The starting design is a 120-residue nanobody that sits against a helix and neighbouring loops and strands of its target, a thioesterase/thiol ester dehydrase-isomerase from Betaproteobacteria.

Target sequence: MKNGLQPGATCARTLTVDRQRTIDFLGESLRIYATPELVRDIEQTCLDFVQGFLDDGESSVGAEVSVQHTGATPLGGEVRIHAEITAVDGRSVTFSVTADDAVERVCSGTHRRFIVDVERLRARVQKKTASMPAVA

Starting design: DVQLVESGGGLVQAGGSLGLSCAASGTIASKNAMGWYRQAPGKQREMVATSFSFSSGVYADSAKGRFTISRDNAKNTVYLQMNSLKPEDTAVYYCNYSSWESGRPTKRYWGQGTQVTVSS

The predicted pose of the binder on its target:
């Protein structure tokens, strides 16, 4: 783990709410940014941010997401996600996150990721898979 | 594979300025980070500044306000402008390139290093 992962470091990303990012159950005129997609975008932003400071063979996995999605952004709207590292404790990295569209703040929340060695994680998952009941 | 060509470095008096550059060639990923780390004798290698292909740069506390990282994405080149240099900035400066694909681990490459010496 590199010393660039410190509280106060920030990263931002702008995206456009495309059709795949919208809810569809309220009809075409109410296609707005779906909360699960906002969560995915937050995770991707934090993943990419952390990854620039990791050693060879490392990545990170999500451990916790807490968001308040407080504004609707329509299809085609731009959203800016801002992430700040607020704590680093061993291999655990905690973020404060916000998101804004052109009109207002639409999200505030937190996210936590664990830094992992991918080969060690693969071995752990393979051991668990070998212990799982066979699928008929 | 990625190759890094560093330039800059040298001897400068305290209070002076120096610019470093690093050009990356080879297979360049769209998601990458480029920047500088430094290692003084008897000390661990430490991050100085990092520039992301998709976001603004991150600086070590010792570099904030004195150093500026910038990048030219068309040339895959990053620059470190170092101002108000102090004898404590004396170190070998290493260019670093790291990249990843979604869901895959980081790949990281290092330059051979360039000496920066700040005389009092």
């Amino acid at each position: 783990m590199k010393n660039g992962l410190q509280p106060g470091a920030t990263c931002a990303r702008t995206l456009t709410v495309d059709r795949q990012r919208t809810i569809d159950f309220l009809g075409e005129s109410l296609r707005i940014y779906a909360t699960p997609e906002l969560v995915r975008d937050i995770e991707q932003t934090c993943l990419d941010f952390v990854q620039g400071f990791l050693d060879d063979g490392e990545s990170s996995v999500g451990a916790e997401v807490s968001v308040q999605h407080t504004g609707a952004t329509p299809l085609g709207g731009e959203v800016r996600i801002h992430a700040e590292i607020t704590a680093v404790d061993g291999r655990s990295v905690t973020f404060s996150v916000t998101a804004d569209d052109a009109v207002e703040r639409v999200c505030s929340g937190t996210h936590r990721r664990f830094i992992v060695d991918v080969e060690r994680l693969r071995a752990r998952v393979q051991k668990k898979t070998a212990s799982m009941p066979a699928v008929a | 594979d990625v190759q890094l060509v560093e330039s800059g470095g040298g001897l400068v008096q305290a209070g002076g300025s120096l610019g470093l550059s690093c050009a990356a060639s080879g297979t360049i990923a769209s998601k990458n980070a480029m920047g500088w780390y430094r290692q003084a004798p008897g000390k661990q290698r430490e991050m100085v500044a990092t520039s992301f292909s998709f976001s603004s740069g991150v600086y070590a506390d010792s570099a904030k306000g004195r150093f500026t990282i910038s990048r030219d994405n068309a040339k895959n080149t990053v620059y470190l402008q170092m101002n108000s240099l102090k004898p404590e900035d004396t170190a070998v400066y290493y260019c670093n390139y790291s990249s990843w694909e979604s869901g895959r681990p980081t790949k990281r490459y290092w330059g051979q290093g360039t000496q920066v010496t700040v005389s009092s």

Residues are numbered sequentially along each chain, without an antibody scheme. In the binder's CDR2 loop, Phe52 rests on target Phe49, Gly52 and Phe53. In CDR3, Trp100 lies against the same helix, while Thr106 pairs backbones with target Gly57 and Glu58. All structures and binding changes here come from a computational model, and none is measured. Each mutant is built on the reference, the best design so far, and compared with it.

Is a mutant with p.Phe54Leu, p.Arg104Lys and p.Arg108Phe better, worse or the same as the starting design?

Result: Much worse in predicted binding. In the reference, binder Phe54 touches target Cys11 and Asp48, Arg104 bonds through its backbone to target Gln51, and Arg108 hydrogen-bonds to the target backbone at Gly52 and Leu54. Phenylalanine cannot supply those last bonds, but the mutant has no reliable placement, and the three replacements cannot be judged separately.

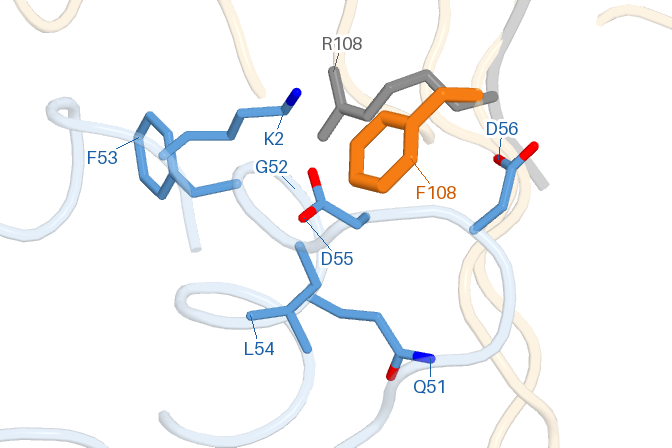
Close-up of p.Arg108Phe laid onto the reference pose near target Lys2, Gly52 and Leu54, with the old side chain gray, the new one orange and target residues blue. Only one of the repeated predictions is pictured each time, with dashes for its possible hydrogen bonds; the text counts only contacts that most of the models share.

What would you expect p.Ser102Thr and p.Arg108Asn to do to binding?

Result: Probably strengthen it, the model says, and both are carried forward. Binder Arg108 holds a positive charge near target Lys2, whereas neutral Asn108 hydrogen-bonds to that lysine and to target Asp56. Binder Asn96 and Ser98 also gain bonds to the lysine. Position 102 only loses a faint touch on target Gln44, so relief of charge repulsion is a plausible explanation, though it is not tested alone.

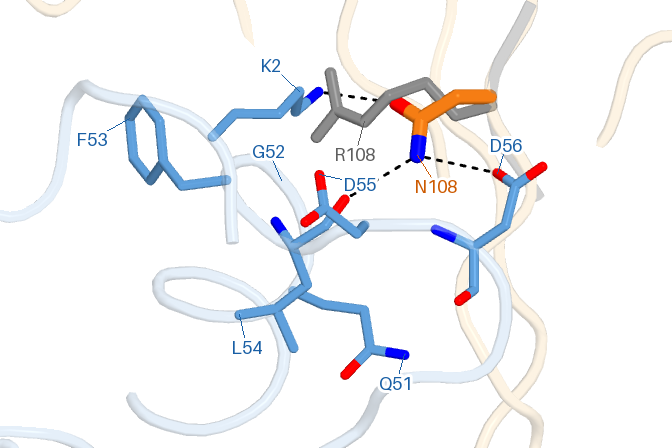
Close-up of p.Arg108Asn with target Lys2, Leu54 and Asp56.

How does p.Phe54Arg look for binding?

Result: Poor; predicted binding deteriorates sharply. The binder's Phe54 ring lies against target Cys11, Arg13 and Asp48. Arginine removes the ring and may bring a like charge toward target Arg13, although no dependable pose emerges to confirm this.

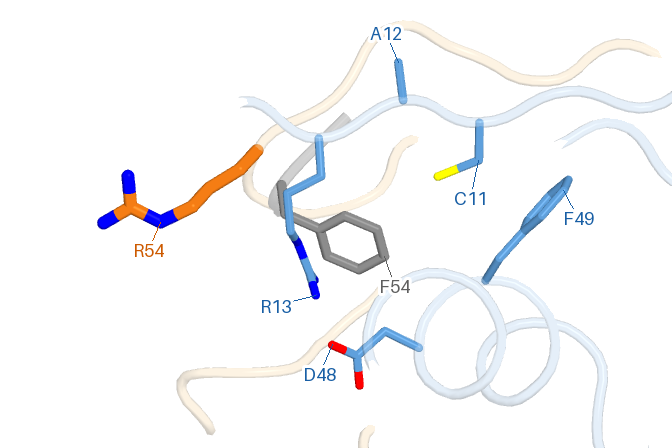
The p.Phe54Arg replacement laid onto the reference pose near target Cys11, Arg13 and Asp48.

What do p.Lys31Ile, p.Arg104His and p.Pro105Arg do to affinity?

Result: They raise predicted affinity, and this mutant becomes the reference. Binder Arg105 keeps proline's contacts with target Gly57 and Val118 and adds a salt bridge to target Glu119. Binder position 104 goes from grazing target Gln51 to bonding through its backbone with target Ser59. Binder Ile31 still touches target Asp48 but gives up lysine's salt bridge. The new contacts seem to outweigh that loss.

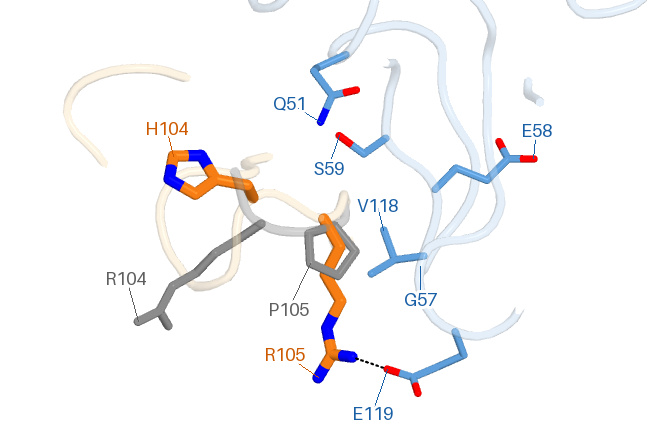
Close-up of p.Pro105Arg and p.Arg104His with target Ser59, Val118 and Glu119.

Would p.Asn96Leu disrupt binding?

Result: Yes, modelled binding is severely disrupted, leaving no trustworthy pose. Binder Asn96 accepts a hydrogen bond from target Lys2. Leucine is similar in size but nonpolar, so it probably deprives that charged group of a partner.

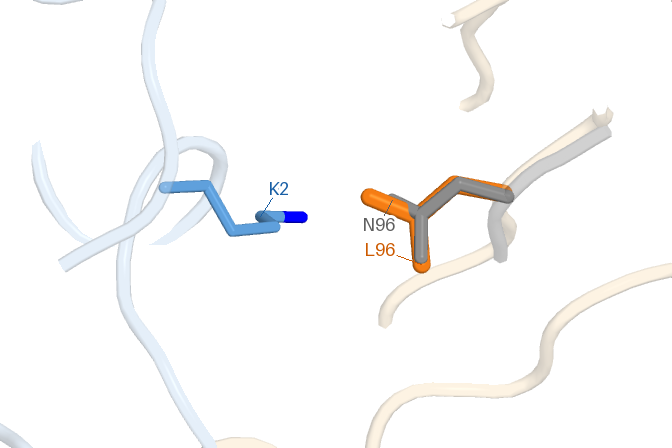
The p.Asn96Leu replacement laid onto the reference pose beside target Lys2.

Is p.Ser30Lys likely to strengthen binding?

Result: Yes, by prediction, and it joins the reference. Neither serine nor lysine at this CDR1 position steadily touches the target, so direct contacts do not explain the gain. Elsewhere, binder Phe54, Val58 and Trp100 newly reach target Phe49, Ala9 and Leu47, respectively, while the tryptophan stops packing against target Asp48 and Gly52.

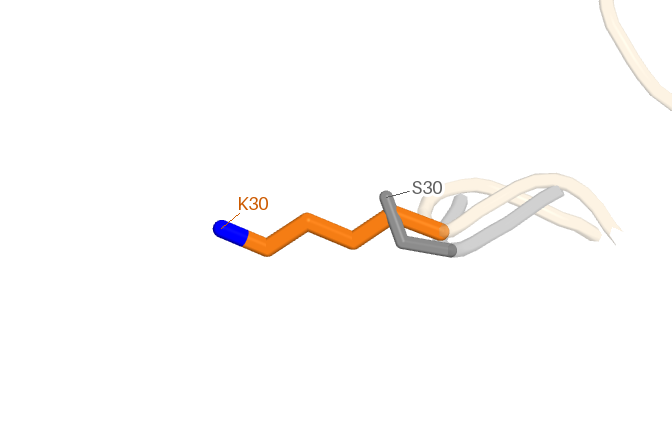
Close-up of p.Ser30Lys, with no target residue near enough to draw.

Do p.Ser55Gly, p.Arg105Gly and p.Asn108Arg make binding better, worse or the same?

Result: About the same as computed, so the reference stays. The glycines lose a hydrogen bond to target Ala12 and the salt bridge to target Glu119, and binder position 108 loses its bond to target Lys2. Binder Asn32 gains bonds to target Asp48 and Gln51, which may compensate.

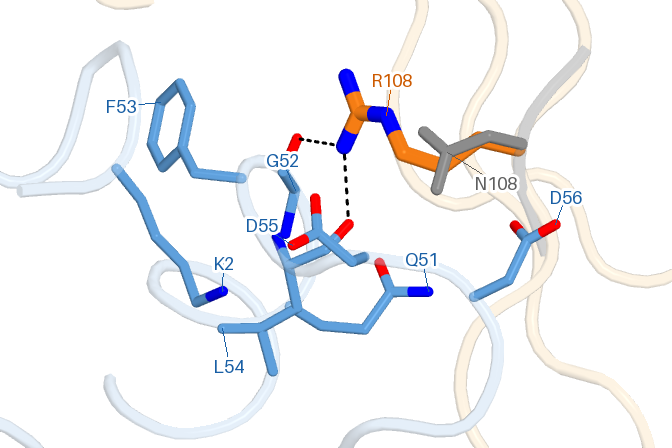
Close-up of p.Asn108Arg with target Lys2, Gly52, Leu54 and Asp56.

What would you expect from p.Gly103Val, p.Thr106Val and p.Asn108Val?

Result: Binding is predicted to weaken greatly. Binder Val106 and Val108 keep their backbone hydrogen bonds, but lack the polar groups with which threonine reaches target Glu58 and asparagine reaches target Lys2, Leu54 and Asp56. Binder position 103 loses only a glancing contact with target Val118. This suggests that backbone pairing and nonpolar packing are insufficient along this polar stretch.

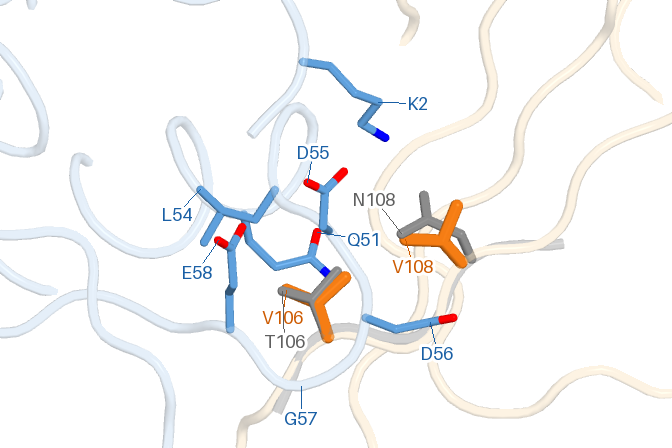
Close-up of p.Thr106Val and p.Asn108Val with target Lys2, Asp56 and Glu58.

How does p.Arg105Ile look for binding?

Result: Poor; computed binding deteriorates. Like arginine, isoleucine rests on target Gly57 and Val118, but it cannot form the salt bridge with target Glu119. That charge pair probably helps, although the earlier glycine mutant suggests other changes can offset its loss.

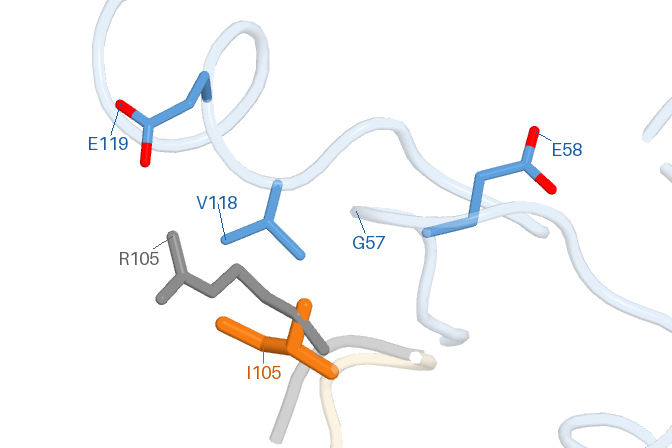
Close-up of p.Arg105Ile with target Gly57, Val118 and Glu119.

What does p.Ser99Gln do to affinity?

Result: It lowers predicted affinity. Binder Ser99 only brushes target Gln51, and glutamine finds no lasting partner. The packing gained alongside p.Ser30Lys disappears, so the effect may be indirect, perhaps through the shape of CDR3.

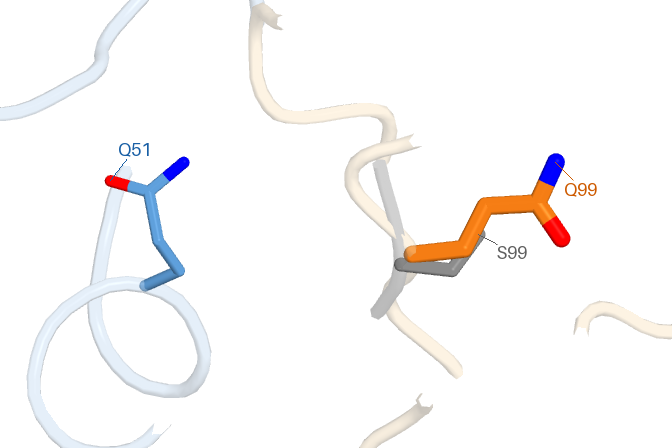
Close-up of p.Ser99Gln with target Gln51.

Would p.Asn108Arg alone disrupt binding?

Result: Yes, severely in the model, which cannot place the mutant reliably. Binder Asn108 bonds to target Lys2 and Asp56, and arginine would return a positive charge to the lysine's neighbourhood. Yet arginine is accommodated in the starting design and alongside the two glycine replacements, so its cost appears to depend on the surrounding sequence.

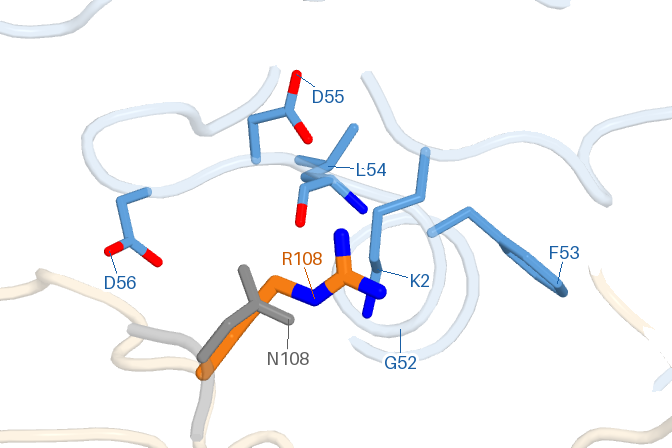
The p.Asn108Arg replacement laid onto the reference pose near target Lys2 and Asp56.

Are p.Phe52Tyr, p.Ser98Glu and p.Ser99Val likely to strengthen binding?

Result: No, they are predicted to weaken it greatly. Tyrosine adds a hydroxyl where binder Phe52 meets the nonpolar rings of target Phe49 and Phe53. Glutamate replaces a small serine bonded to target Gln51, and valine replaces one that scarcely touches it. Crowding or buried polarity could be responsible, but without a credible pose the cause stays open.

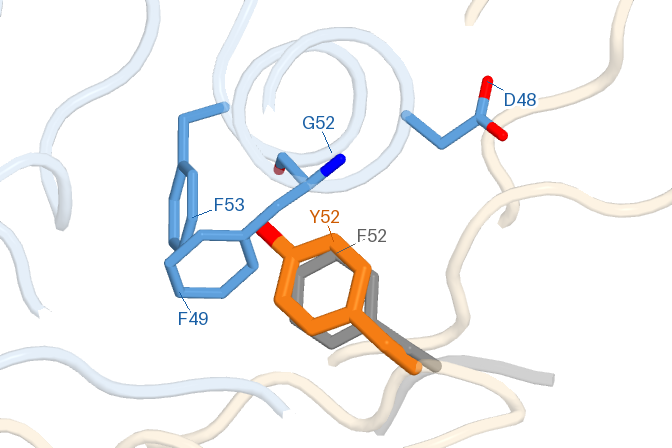
The p.Phe52Tyr replacement laid onto the reference pose near target Phe49, Gly52 and Phe53.

Is a mutant with p.Val58Pro and p.Asn108Gly better, worse or the same as the reference?

Result: Far worse in predicted binding, with no settled placement. Binder Val58 nestles against target Ala9, Phe49 and Phe53, and proline could distort the backbone there. Glycine removes the amide that bonds to target Lys2 and Asp56. Either replacement, or both, could explain the fall.

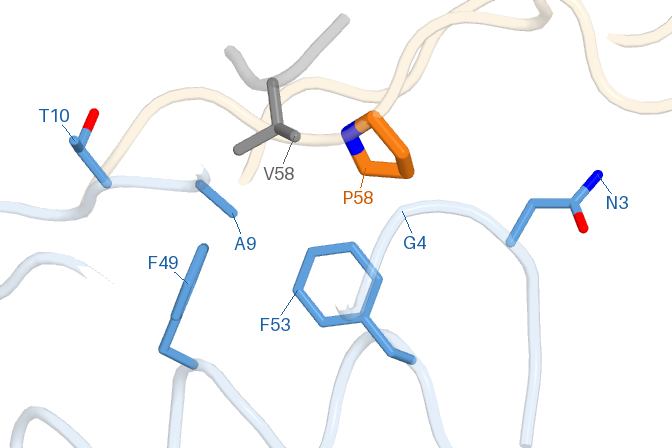
Close-up of p.Val58Pro with target Ala9, Phe49 and Phe53.

What would you expect p.Phe52Tyr, p.Ser98Pro and p.Thr106Ser to do to binding?

Result: Probably weaken it greatly, according to the model, which finds no convincing pose. Tyrosine again brings a hydroxyl to the target's aromatic patch, and proline removes the one that bonds to target Gln51. Serine lacks the methyl group of binder Thr106, which lies against target Gln51, Leu54 and Asp55. Both tyrosine mutants also alter position 98, so neither isolates tyrosine's effect.

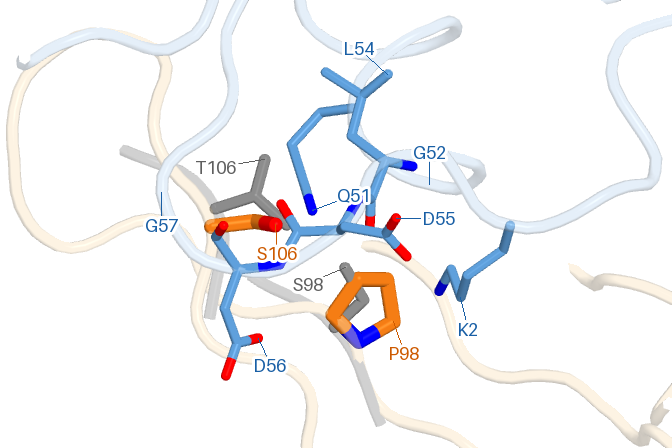
The p.Thr106Ser and p.Ser98Pro replacements laid onto the reference pose near target Gln51, Leu54 and Asp55.

How do p.Ile31Asn and p.Ser98Ala look for binding?

Result: Poor; modelled binding deteriorates steeply. Binder Ile31 leans on target Asp48, which asparagine hardly reaches, and alanine cannot make serine's hydrogen bond to target Gln51. Both losses may contribute.

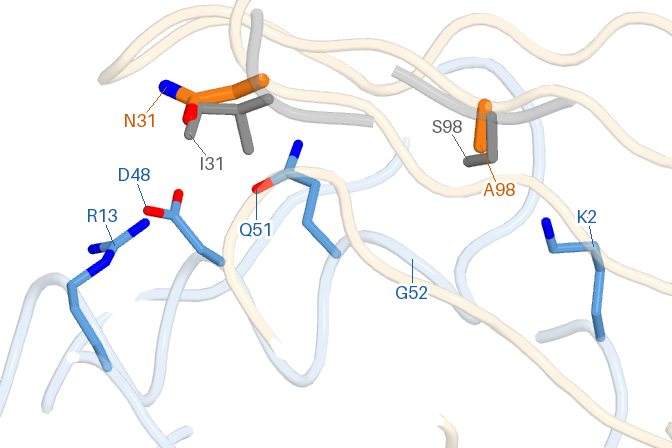
Close-up of p.Ser98Ala and p.Ile31Asn with target Lys2, Asp48 and Gln51.

What does p.Asn96Pro do to affinity?

Result: It lowers predicted affinity greatly. Proline makes no steady target contact, so the hydrogen bond to target Lys2 goes, and binder Asn108 also stops packing against that lysine. Together with the leucine mutant, this suggests that the amide at binder position 96 matters.

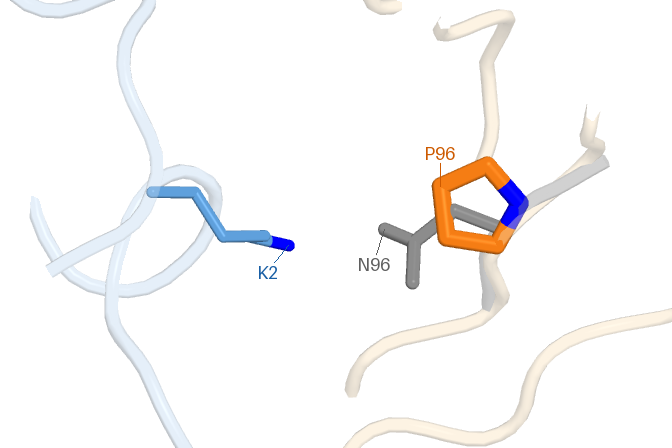
Close-up of p.Asn96Pro with target Lys2.

The best design overall carries p.Ser30Lys, p.Lys31Ile, p.Ser102Thr, p.Arg104His, p.Pro105Arg and p.Arg108Asn. It has a confidently modelled interface and is predicted to bind far better than the start.

Final design: DVQLVESGGGLVQAGGSLGLSCAASGTIAKINAMGWYRQAPGKQREMVATSFSFSSGVYADSAKGRFTISRDNAKNTVYLQMNSLKPEDTAVYYCNYSSWETGHRTKNYWGQGTQVTVSS

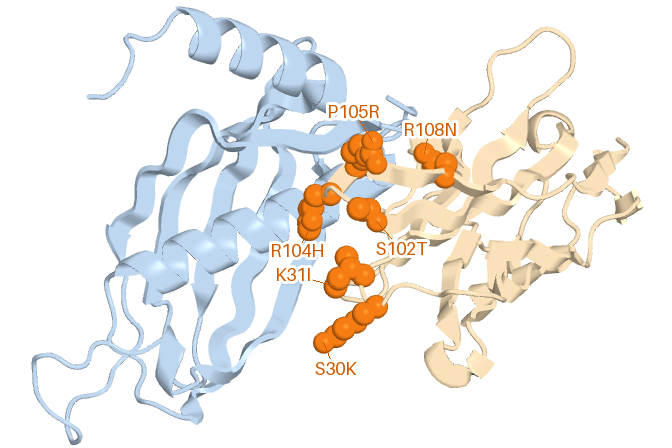
The whole final complex, with the target pale blue, the binder pale orange and side chains that differ from the start as orange spheres.

For this target, the predictions favor neutral hydrogen-bonding side chains around its Lys2, supplied by binder Asn96 and Asn108. They favor small hydroxyl-bearing residues nearby, with binder Ser98 facing target Gln51 and Thr106 paired with target Gly57 and Glu58. Binder Phe52, Phe54 and Val58 give nonpolar cover around target Phe49 and Phe53, with binder Trp100, never varied, along the same helix. Positive charge is favored at binder position 105, opposite target Glu119, and lysine at position 30 for less evident reasons. The predictions argue against losing the amide at binder position 96, placing arginine at 54 or, in most settings, 108, and enlarging Ser99 to glutamine. Caution at binder positions 52, 58, 98 and 106 rests only on combined replacements.